# Binding a methyltransferase domain with a helix and a strand

The target is a methyltransferase type 12 domain-containing protein from Mycobacteriales: MTGSSPSPSAPTPHYTLPNEWDCAAERLALLGAAYDPESIALARQLGVSAGWRCLEAGAGGGSFARWLCGAVMPGGRVLAVDADPRHLLDLPELGGEVARLDLVTDELPCGAFDFVHTRFVLLHIAGRDIVLERLVRALAPGGVLLLEEGDGLGVLHEMAGAFGEVWRAFARSTEIAGADQSWARHLPARLEALGLMDVRATAEVPMFRGGSAMARMWSLTWSQARESLVALGVSPEVIATAQAELTDERRWFHVPPTIRAWGRVPEVLGSVPGQQPSEA

The starting design is a 91-residue minibinder: MSEEEFIEDLQDFLDEIKEELEELSDDDDDDDDIYLFAVIDEDGDIIVGVYIKNLDIDYEIAYKVFSKMIKWVKENGDEDYETLRIKFELL

Predicted complex (target, then binder):
């Protein structure tokens, strides 16, 4: 029996849980700081503003969902969904809504949102193509979908040192769990096939120095993934070396690119993109 | 090195990459337009962008560009920057 619901908790699990929780929260905050600036820039470029109804699918640490609340309130709506919403509990204080939701199996409102966003979610789940279709159906006419997903794009093998070795093993562990490191490069064609208009995409490789916030984020990621990495045969010494490399301020690192793809659902009959009255 | 000098060095390198890519493309048709740029954004991050017109072959070309740019940054990255972003625009 797991969970030990009737017994006093073991001292070690209680002590370990607070420390792991703190590190998980820090990692998610660093992840947000690293990726939110471009997510925000694109959301603004796409017109996200006051009154918009937004869905954050797989909201994780919630930093982007919190930004959405500030951007669209008053009058707007932000629904943040995640299979584990533990880091989203403060969102209602900002006027946001939180739901525990499995994107593969649970229903999403159809035609309900002006903006749907996901970041580092669909690449990880085997049902990604079904989820993508469901996210498109959640958009109202004229609504915009923005996806941000990792893709190896061949540069994975050029990552040097212990950091590269651990990162490749980490990627392998995610693939065993259902991830597809080659899926996101096809998003433009998939969005067009789903009927979206004005489809665009970018690919971006972040370069960062040791000692940086992103270097700290990856070091915490290795700590969080340590058991999985060891189970795949990565020695603890290689993991420790990779973490030491990330403290060397003279070293530059890269990770595989993030592909960002977006498109717009056509307007209803009698409304075509660009036909709304000009405010000029 | 000044911010302006660093960007100029980076732009010179991008021009070299552009010439190499044009040689590999042998098609000589206008559909292989390659556009490289470098800017410093309002947060002080350097954004290097690549635009290549023909998407169906572009991921192999994008890999080559990323590989060259990653190497350049590791060899030439200015100590005053903690991050650089290499951005490839797909159209």
């Amino acid at each position: 029996m797991t969970g030990s619901s009737p017994s006093p908790s073991a001292p070690t699990p209680h002590y370990t849980l607070p420390n792991e929780w703190d590190c998980a929260a820090e990692r998610l905050a660093l992840l947000g700081a690293a990726y939110d600036p471009e997510s925000i820039a694109l959301a603004r470029q796409l017109g996200v503003s006051a009154g918009w109804r937004c869905l954050e699918a797989g909201a994780g640490g919630g930093s982007f969902a919190r930004w959405l609340c500030g951007a669209v309130m008053p009058g707007g709506r932000v629904l943040a969904v995640d299979a584990d919403p533990r880091h989203l509990l403060d969102l209602p204080e900002l006027g946001g809504e939180v739901a525990r939701l499995d994107l593969v199996t649970d229903e999403l409102p159809c035609g309900a949102f002006d903006f749907v966003h996901t970041r580092f979610v669909l690449l990880h789940i085997a049902g990604r193509d079904i989820v993508l279709e469901r996210l498109v159906r959640a958009l109202a006419p004229g609504g915009v979908l923005l996806l941000e997903e990792g893709d190896g794009l061949g540069v994975l093998h050029e990552m040097a040192g212990a950091f590269g070795e651990v990162w490749r093993a980490f990627a392998r562990s995610t693939e065993i769990a259902g991830a597809d490191q080659s899926w996101a490069r096809h998003l433009p064609a998939r969005l067009e096939a789903l009927g979206l208009m004005d489809v665009r995409a970018t690919a971006e490789v972040p370069m960062f120095r040791g000692g940086s916030a992103m270097a700290r984020m990856w070091s915490l990621t290795w700590s969080q993934a340590r058991e999985s990495l060891v189970a795949l045969g990565v020695s603890p010494e290689v993991i420790a070396t990779a973490q030491a490399e990330l403290t060397d301020e003279r070293r530059w690192f890269h990770v595989p690119p993030t592909i960002r793809a977006w498109g717009r659902v056509p307007e209803v009959l009698g409304s075509v993109p660009g036909q709304q009255p000009s405010e000029a | 090195m000044s911010e302006e000098e660093f960007i100029e060095d980076l732009q010179d390198f991008l021009d070299e990459i552009k010439e190499e890519l044009e040689e590999l493309s042998d098609d000589d048709d206008d559909d292989d337009d390659i556009y490289l740029f470098a800017v410093i954004d309002e947060d002080g991050d350097i954004i290097v962008g690549v635009y290549i017109k023909n998407l169906d072959i572009d991921y192999e070309i994008a890999y080559k560009v990323f590989s060259k740019m990653i190497k350049w940054v590791k060899e030439n990255g200015d100590e005053d920057y903690e991050t650089l972003r290499i951005k490839f625009e797909l159209l």

The binder's third strand pairs with the target, with binder L84, I86, F88 and L90 making backbone hydrogen bonds to target M207, V205, A203 and A201. Binder R85 and K87 form salt bridges to target E38, and R85 also to E204. Alongside, the binder's second helix lays Y59, Y63, F66, I70, V73 and K74 over a largely nonpolar target surface that includes L153, V155, V205, M207 and W252. The loop joining helix to strand meets target R209.

All structures and binding outcomes here are computed, not measured. Each mutant is compared with the parent sequence, the best design up to that point.

## 1. Y59W, S67Y, R85Y

This mutant is predicted to bind about as well as the parent sequence, which is kept. On the helix, W59 still covers target L153 and R185, reaches A203 and I259, and hydrogen-bonds to the R185 backbone. Binder Y67 trades a hydrogen bond to target E158 for packing, while Y85 gives up the arginine's salt bridges. Gains and losses may cancel.

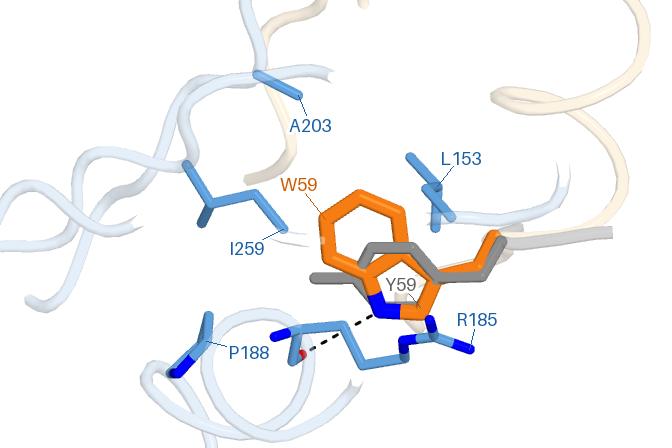
Y59W beside target L153, R185, A203 and I259, with the old side chain gray, the new one orange and target residues blue. Only one of the repeated predictions is pictured each time, with dashes for its possible hydrogen bonds; the text follows the consensus of the predictions, so the two can differ.

## 2. I70T, E79M

For predicted binding, this pair is inconsequential and is not retained. The smaller, polar T70 keeps target M207 and H254 but no longer reaches V155 or V205. In the loop, M79 preserves the hydrogen bond to target R209, which uses the binder's backbone and so need not depend on glutamate.

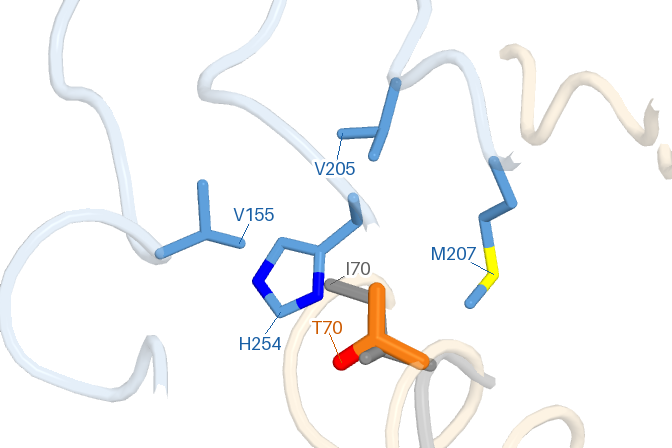
I70T with target V155, V205, M207 and H254.

## 3. F66A, I86Y, F88Y

The outcome is a large loss of predicted binding, and the parent sequence stands. The mutant cannot be placed reliably on the target, so only the old contacts guide us. Alanine removes the ring that lay against target A203 and V205, while the tyrosines add bulk and hydroxyl groups to the pairing strand. Any of these could be responsible.

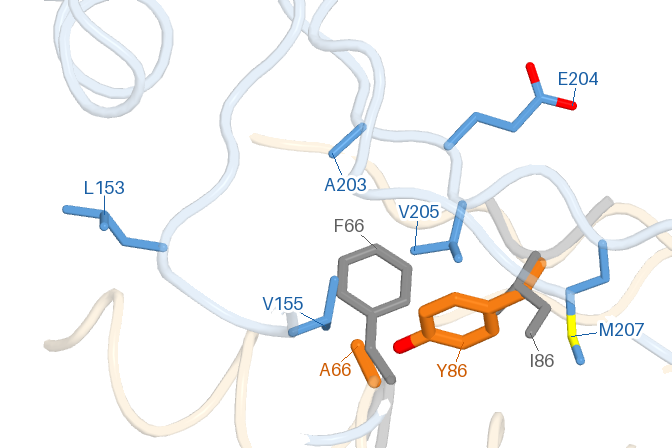
F66A and I86Y with target V155, A203, V205 and M207.

## 4. F66Y, S67I, E82P

Predicted affinity goes down, and the mutant is discarded. Binder Y66 touches target V155 in place of A203, and I67 cannot keep serine's hydrogen bond to target E158. Binder P82 retains its backbone bond to target R209. Along the helix, I70 loses target V205, and K74 loses target M207 and its bond to H254. The helix may sit less well, though no substitution can be singled out.

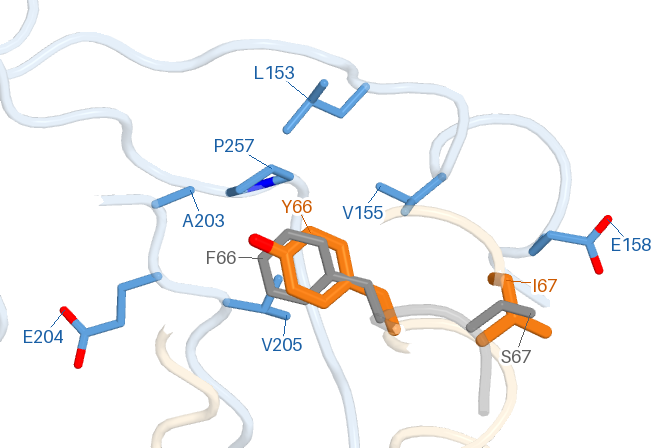
F66Y and S67I with target V155, E158, A203 and V205.

## 5. I70V, Y81F, L91F

Modelled binding resembles that of the parent sequence, which stays. Like threonine, V70 lets go of target V155 and V205. In the loop, F81 only grazes the target, as tyrosine did. The binder's last residue, previously unengaged, now rests on target P188, E192, V199 and R200, but the combination brings no net benefit.

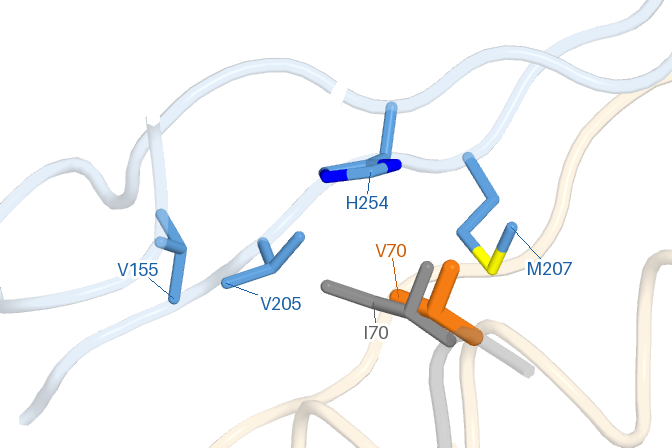
I70V with target V155, V205, M207 and H254.

## 6. E79Q

Judged against the parent sequence, E79Q confers no real change in predicted binding and is set aside. The backbone hydrogen bond to target R209 survives removal of the negative charge. This single substitution suggests that the charge contributes little, despite the nearby arginine.

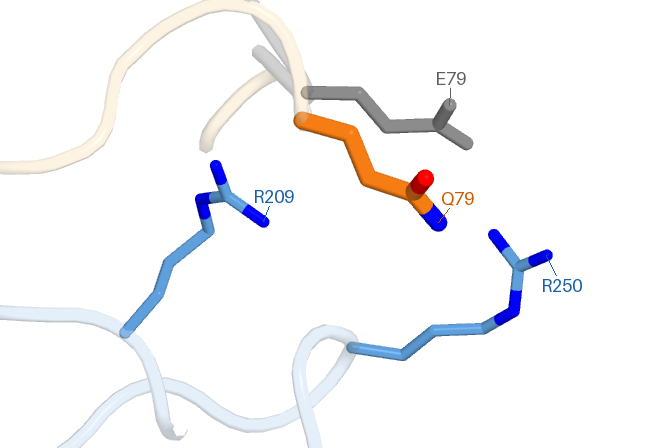
E79Q with target R209 and R250.

## 7. F88V

The F88V mutant is predicted to bind better and becomes the parent sequence. Both residues make the same backbone bond to target A203, so their direct contacts do not explain the gain. One possibility is that valine, being β-branched, favors the strand conformation needed for pairing.

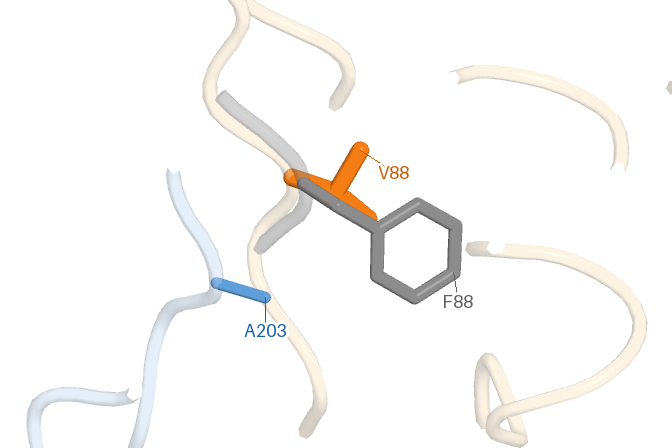
F88V with target A203.

## 8. F66M, I70Q, I86P

For computed binding, these substitutions are very harmful, and none is kept. No dependable complex emerges. In the parent sequence, F66 nestles among target L153, V155, A203, V205 and P257, and I70 covers target V205, M207 and H254. Flexible methionine and polar glutamine may fill these spaces poorly. Proline at binder position 86 also lacks an amide hydrogen, which could disrupt pairing with target V205.

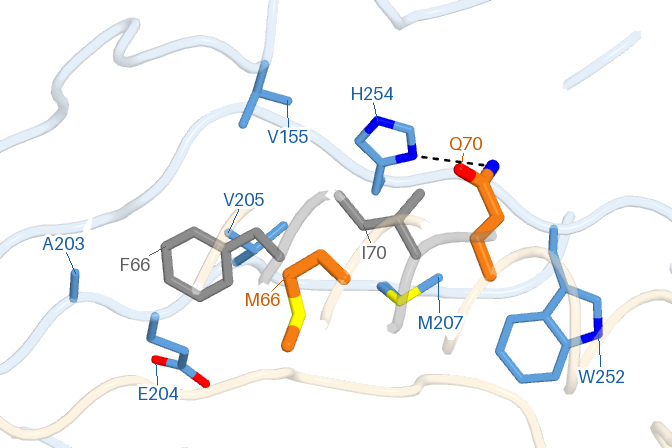
F66M and I70Q with target V155, A203, V205, M207 and H254.

## 9. E79W, Y81Q

The outcome is no real change in predicted binding, so the parent sequence remains. Both loop positions go from glancing contact to backbone hydrogen bonds with target R209, and W79 leans on target W252. Binder G77 gains backbone bonds too, while K87 loses its packing against target E204. A busier loop does not necessarily make a better interface.

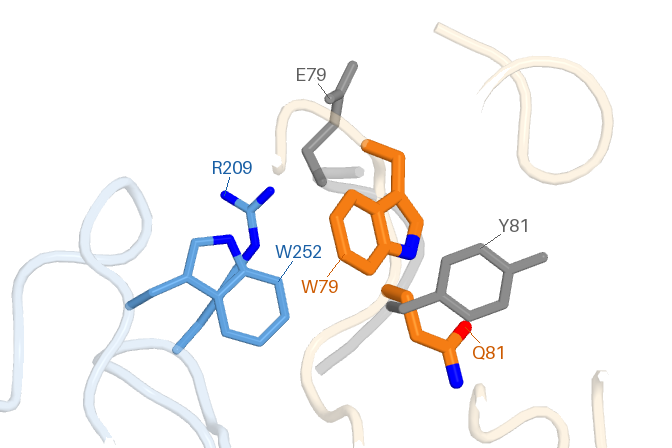
E79W and Y81Q with target R209 and W252.

## 10. G77A, E82P

Predicted affinity falls, and the pair is dropped. Binder A77 gains packing against target W252, but P82 loses the backbone bond to target R209, and binder E89 loses a salt bridge to target R200. Since P82 keeps that bond in mutant 4, proline does not inevitably break it. Both substitutions restrict the backbone and may hinder the loop's fit.

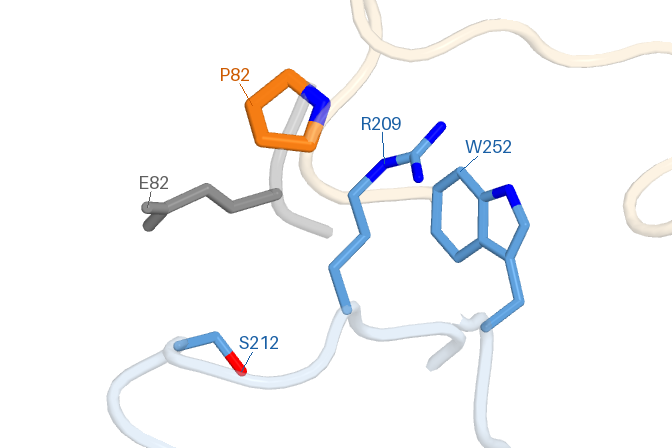
E82P with target R209, S212 and W252.

## 11. F66Y, E79Q, E82K

Modelled binding trails far behind that of the parent sequence, which is retained. Binder Y66 hydrogen-bonds to the backbone of target A203 and E204 but loses packing against L153, V155 and P257. Binder Q79 and K82 both bond to target R209 through their backbones. E79Q alone was neutral earlier, so suspicion falls on a hydroxyl in a nonpolar pocket, a lysine near arginine, or both.

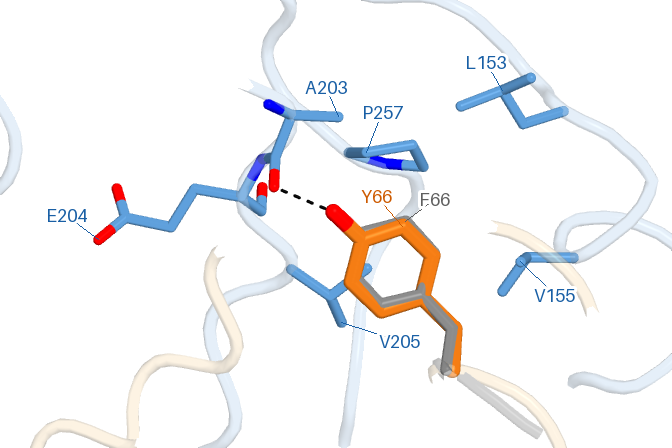
F66Y with target L153, V155, A203, E204, V205 and P257.

## 12. E42V, Y63K, L84V

Against the parent sequence, this set confers greatly diminished predicted binding and is rejected. Its position on the target is uncertain. Lysine removes the ring that covered target G154 and V155, together with tyrosine's hydrogen bond to E158. Valine shortens a strand side chain that reached target M207 and W252. Binder E42 had no lasting target contact, though replacing it could affect the fold.

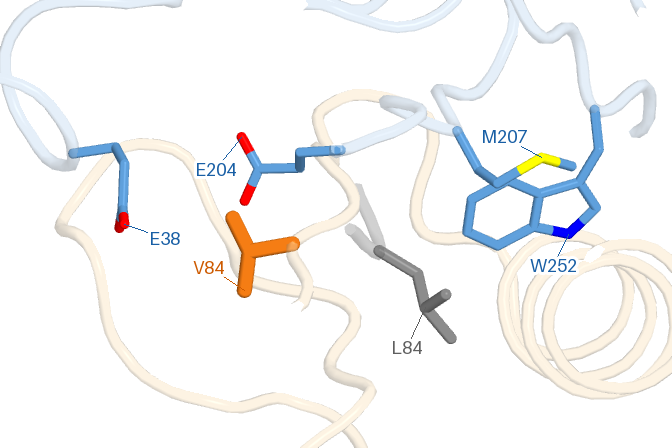
L84V, laid onto the earlier design's pose, with target E38, E204, M207 and W252.

## 13. Y59F, D78S, L90W

This mutant is expected to bind better, and all three substitutions enter the parent sequence. Binder F59 keeps target L153 and R185 and adds P188, A203 and I259, while nearby I57 settles against target P188 and R200. Binder S78 stays peripheral, and W90 keeps its backbone bond to target A201 but loses leucine's packing. Binder S67 also loses its bond to target E158. Broader packing around position 59 is a plausible cause, but it is not isolated.

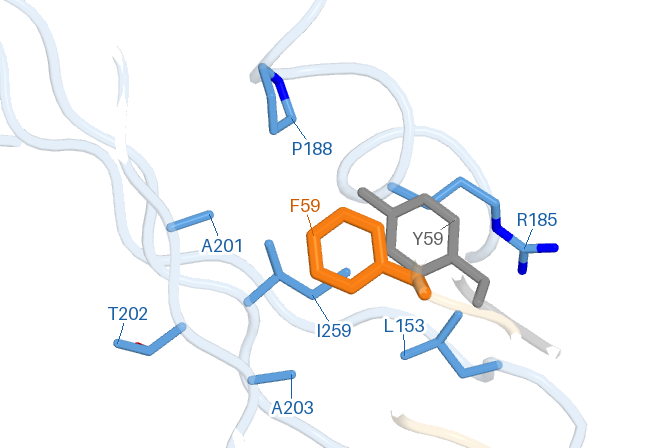
Y59F with target L153, R185, P188, A203 and I259.

## 14. E22D, Y81F

For predicted binding, this pair is beneficial and is carried forward. Position 22, in the binder's first helix, makes no stable target contact before or after, and F81 keeps tyrosine's backbone bond to target R209. Binder K87 and W90 gain packing against target E38 and T202, respectively. The substituted residues' own contacts leave the gain unexplained.

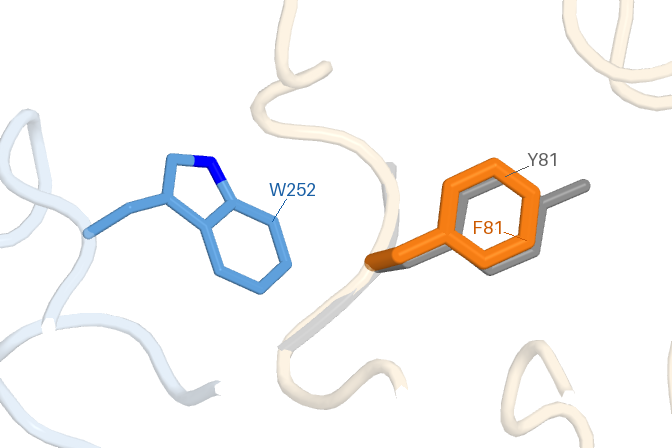
Y81F with target W252.

## What the target wants

The best design carries E22D, Y59F, D78S, Y81F, F88V and L90W: MSEEEFIEDLQDFLDEIKEELDELSDDDDDDDDIYLFAVIDEDGDIIVGVYIKNLDIDFEIAYKVFSKMIKWVKENGSEDFETLRIKVEWL

Its interface is modelled with confidence, and it is predicted to bind far better than the starting design.

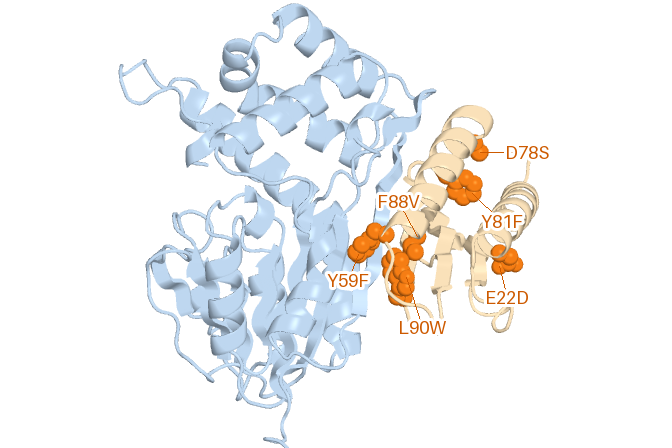
The final complex, with the target pale blue, the binder pale orange and side chains that differ from the start as orange spheres.

The predictions favor a binder strand whose positions 84, 86, 88 and 90 pair with the target backbone from M207 to A201. Valine in place of phenylalanine at 88 is the only gain traced to a single substitution. The favored strand keeps nonpolar L84 and I86 near target W252 and M207, and basic R85 and K87 near target E38 and E204.

On the binder helix, they favor phenylalanines at 59 and 66 for nonpolar packing and tyrosine at 63 to reach target E158, with V73 and K74 against target M207 and W252. Binder position 70 appears to tolerate smaller side chains, and loop positions 79 and 81 accept varied ones, probably because they bond through the backbone.

The changes to avoid are replacing binder F66 or E82, putting proline or tyrosine at 86, and combining Y63K with L84V. Each of these warnings is an inference from mutants carrying several substitutions.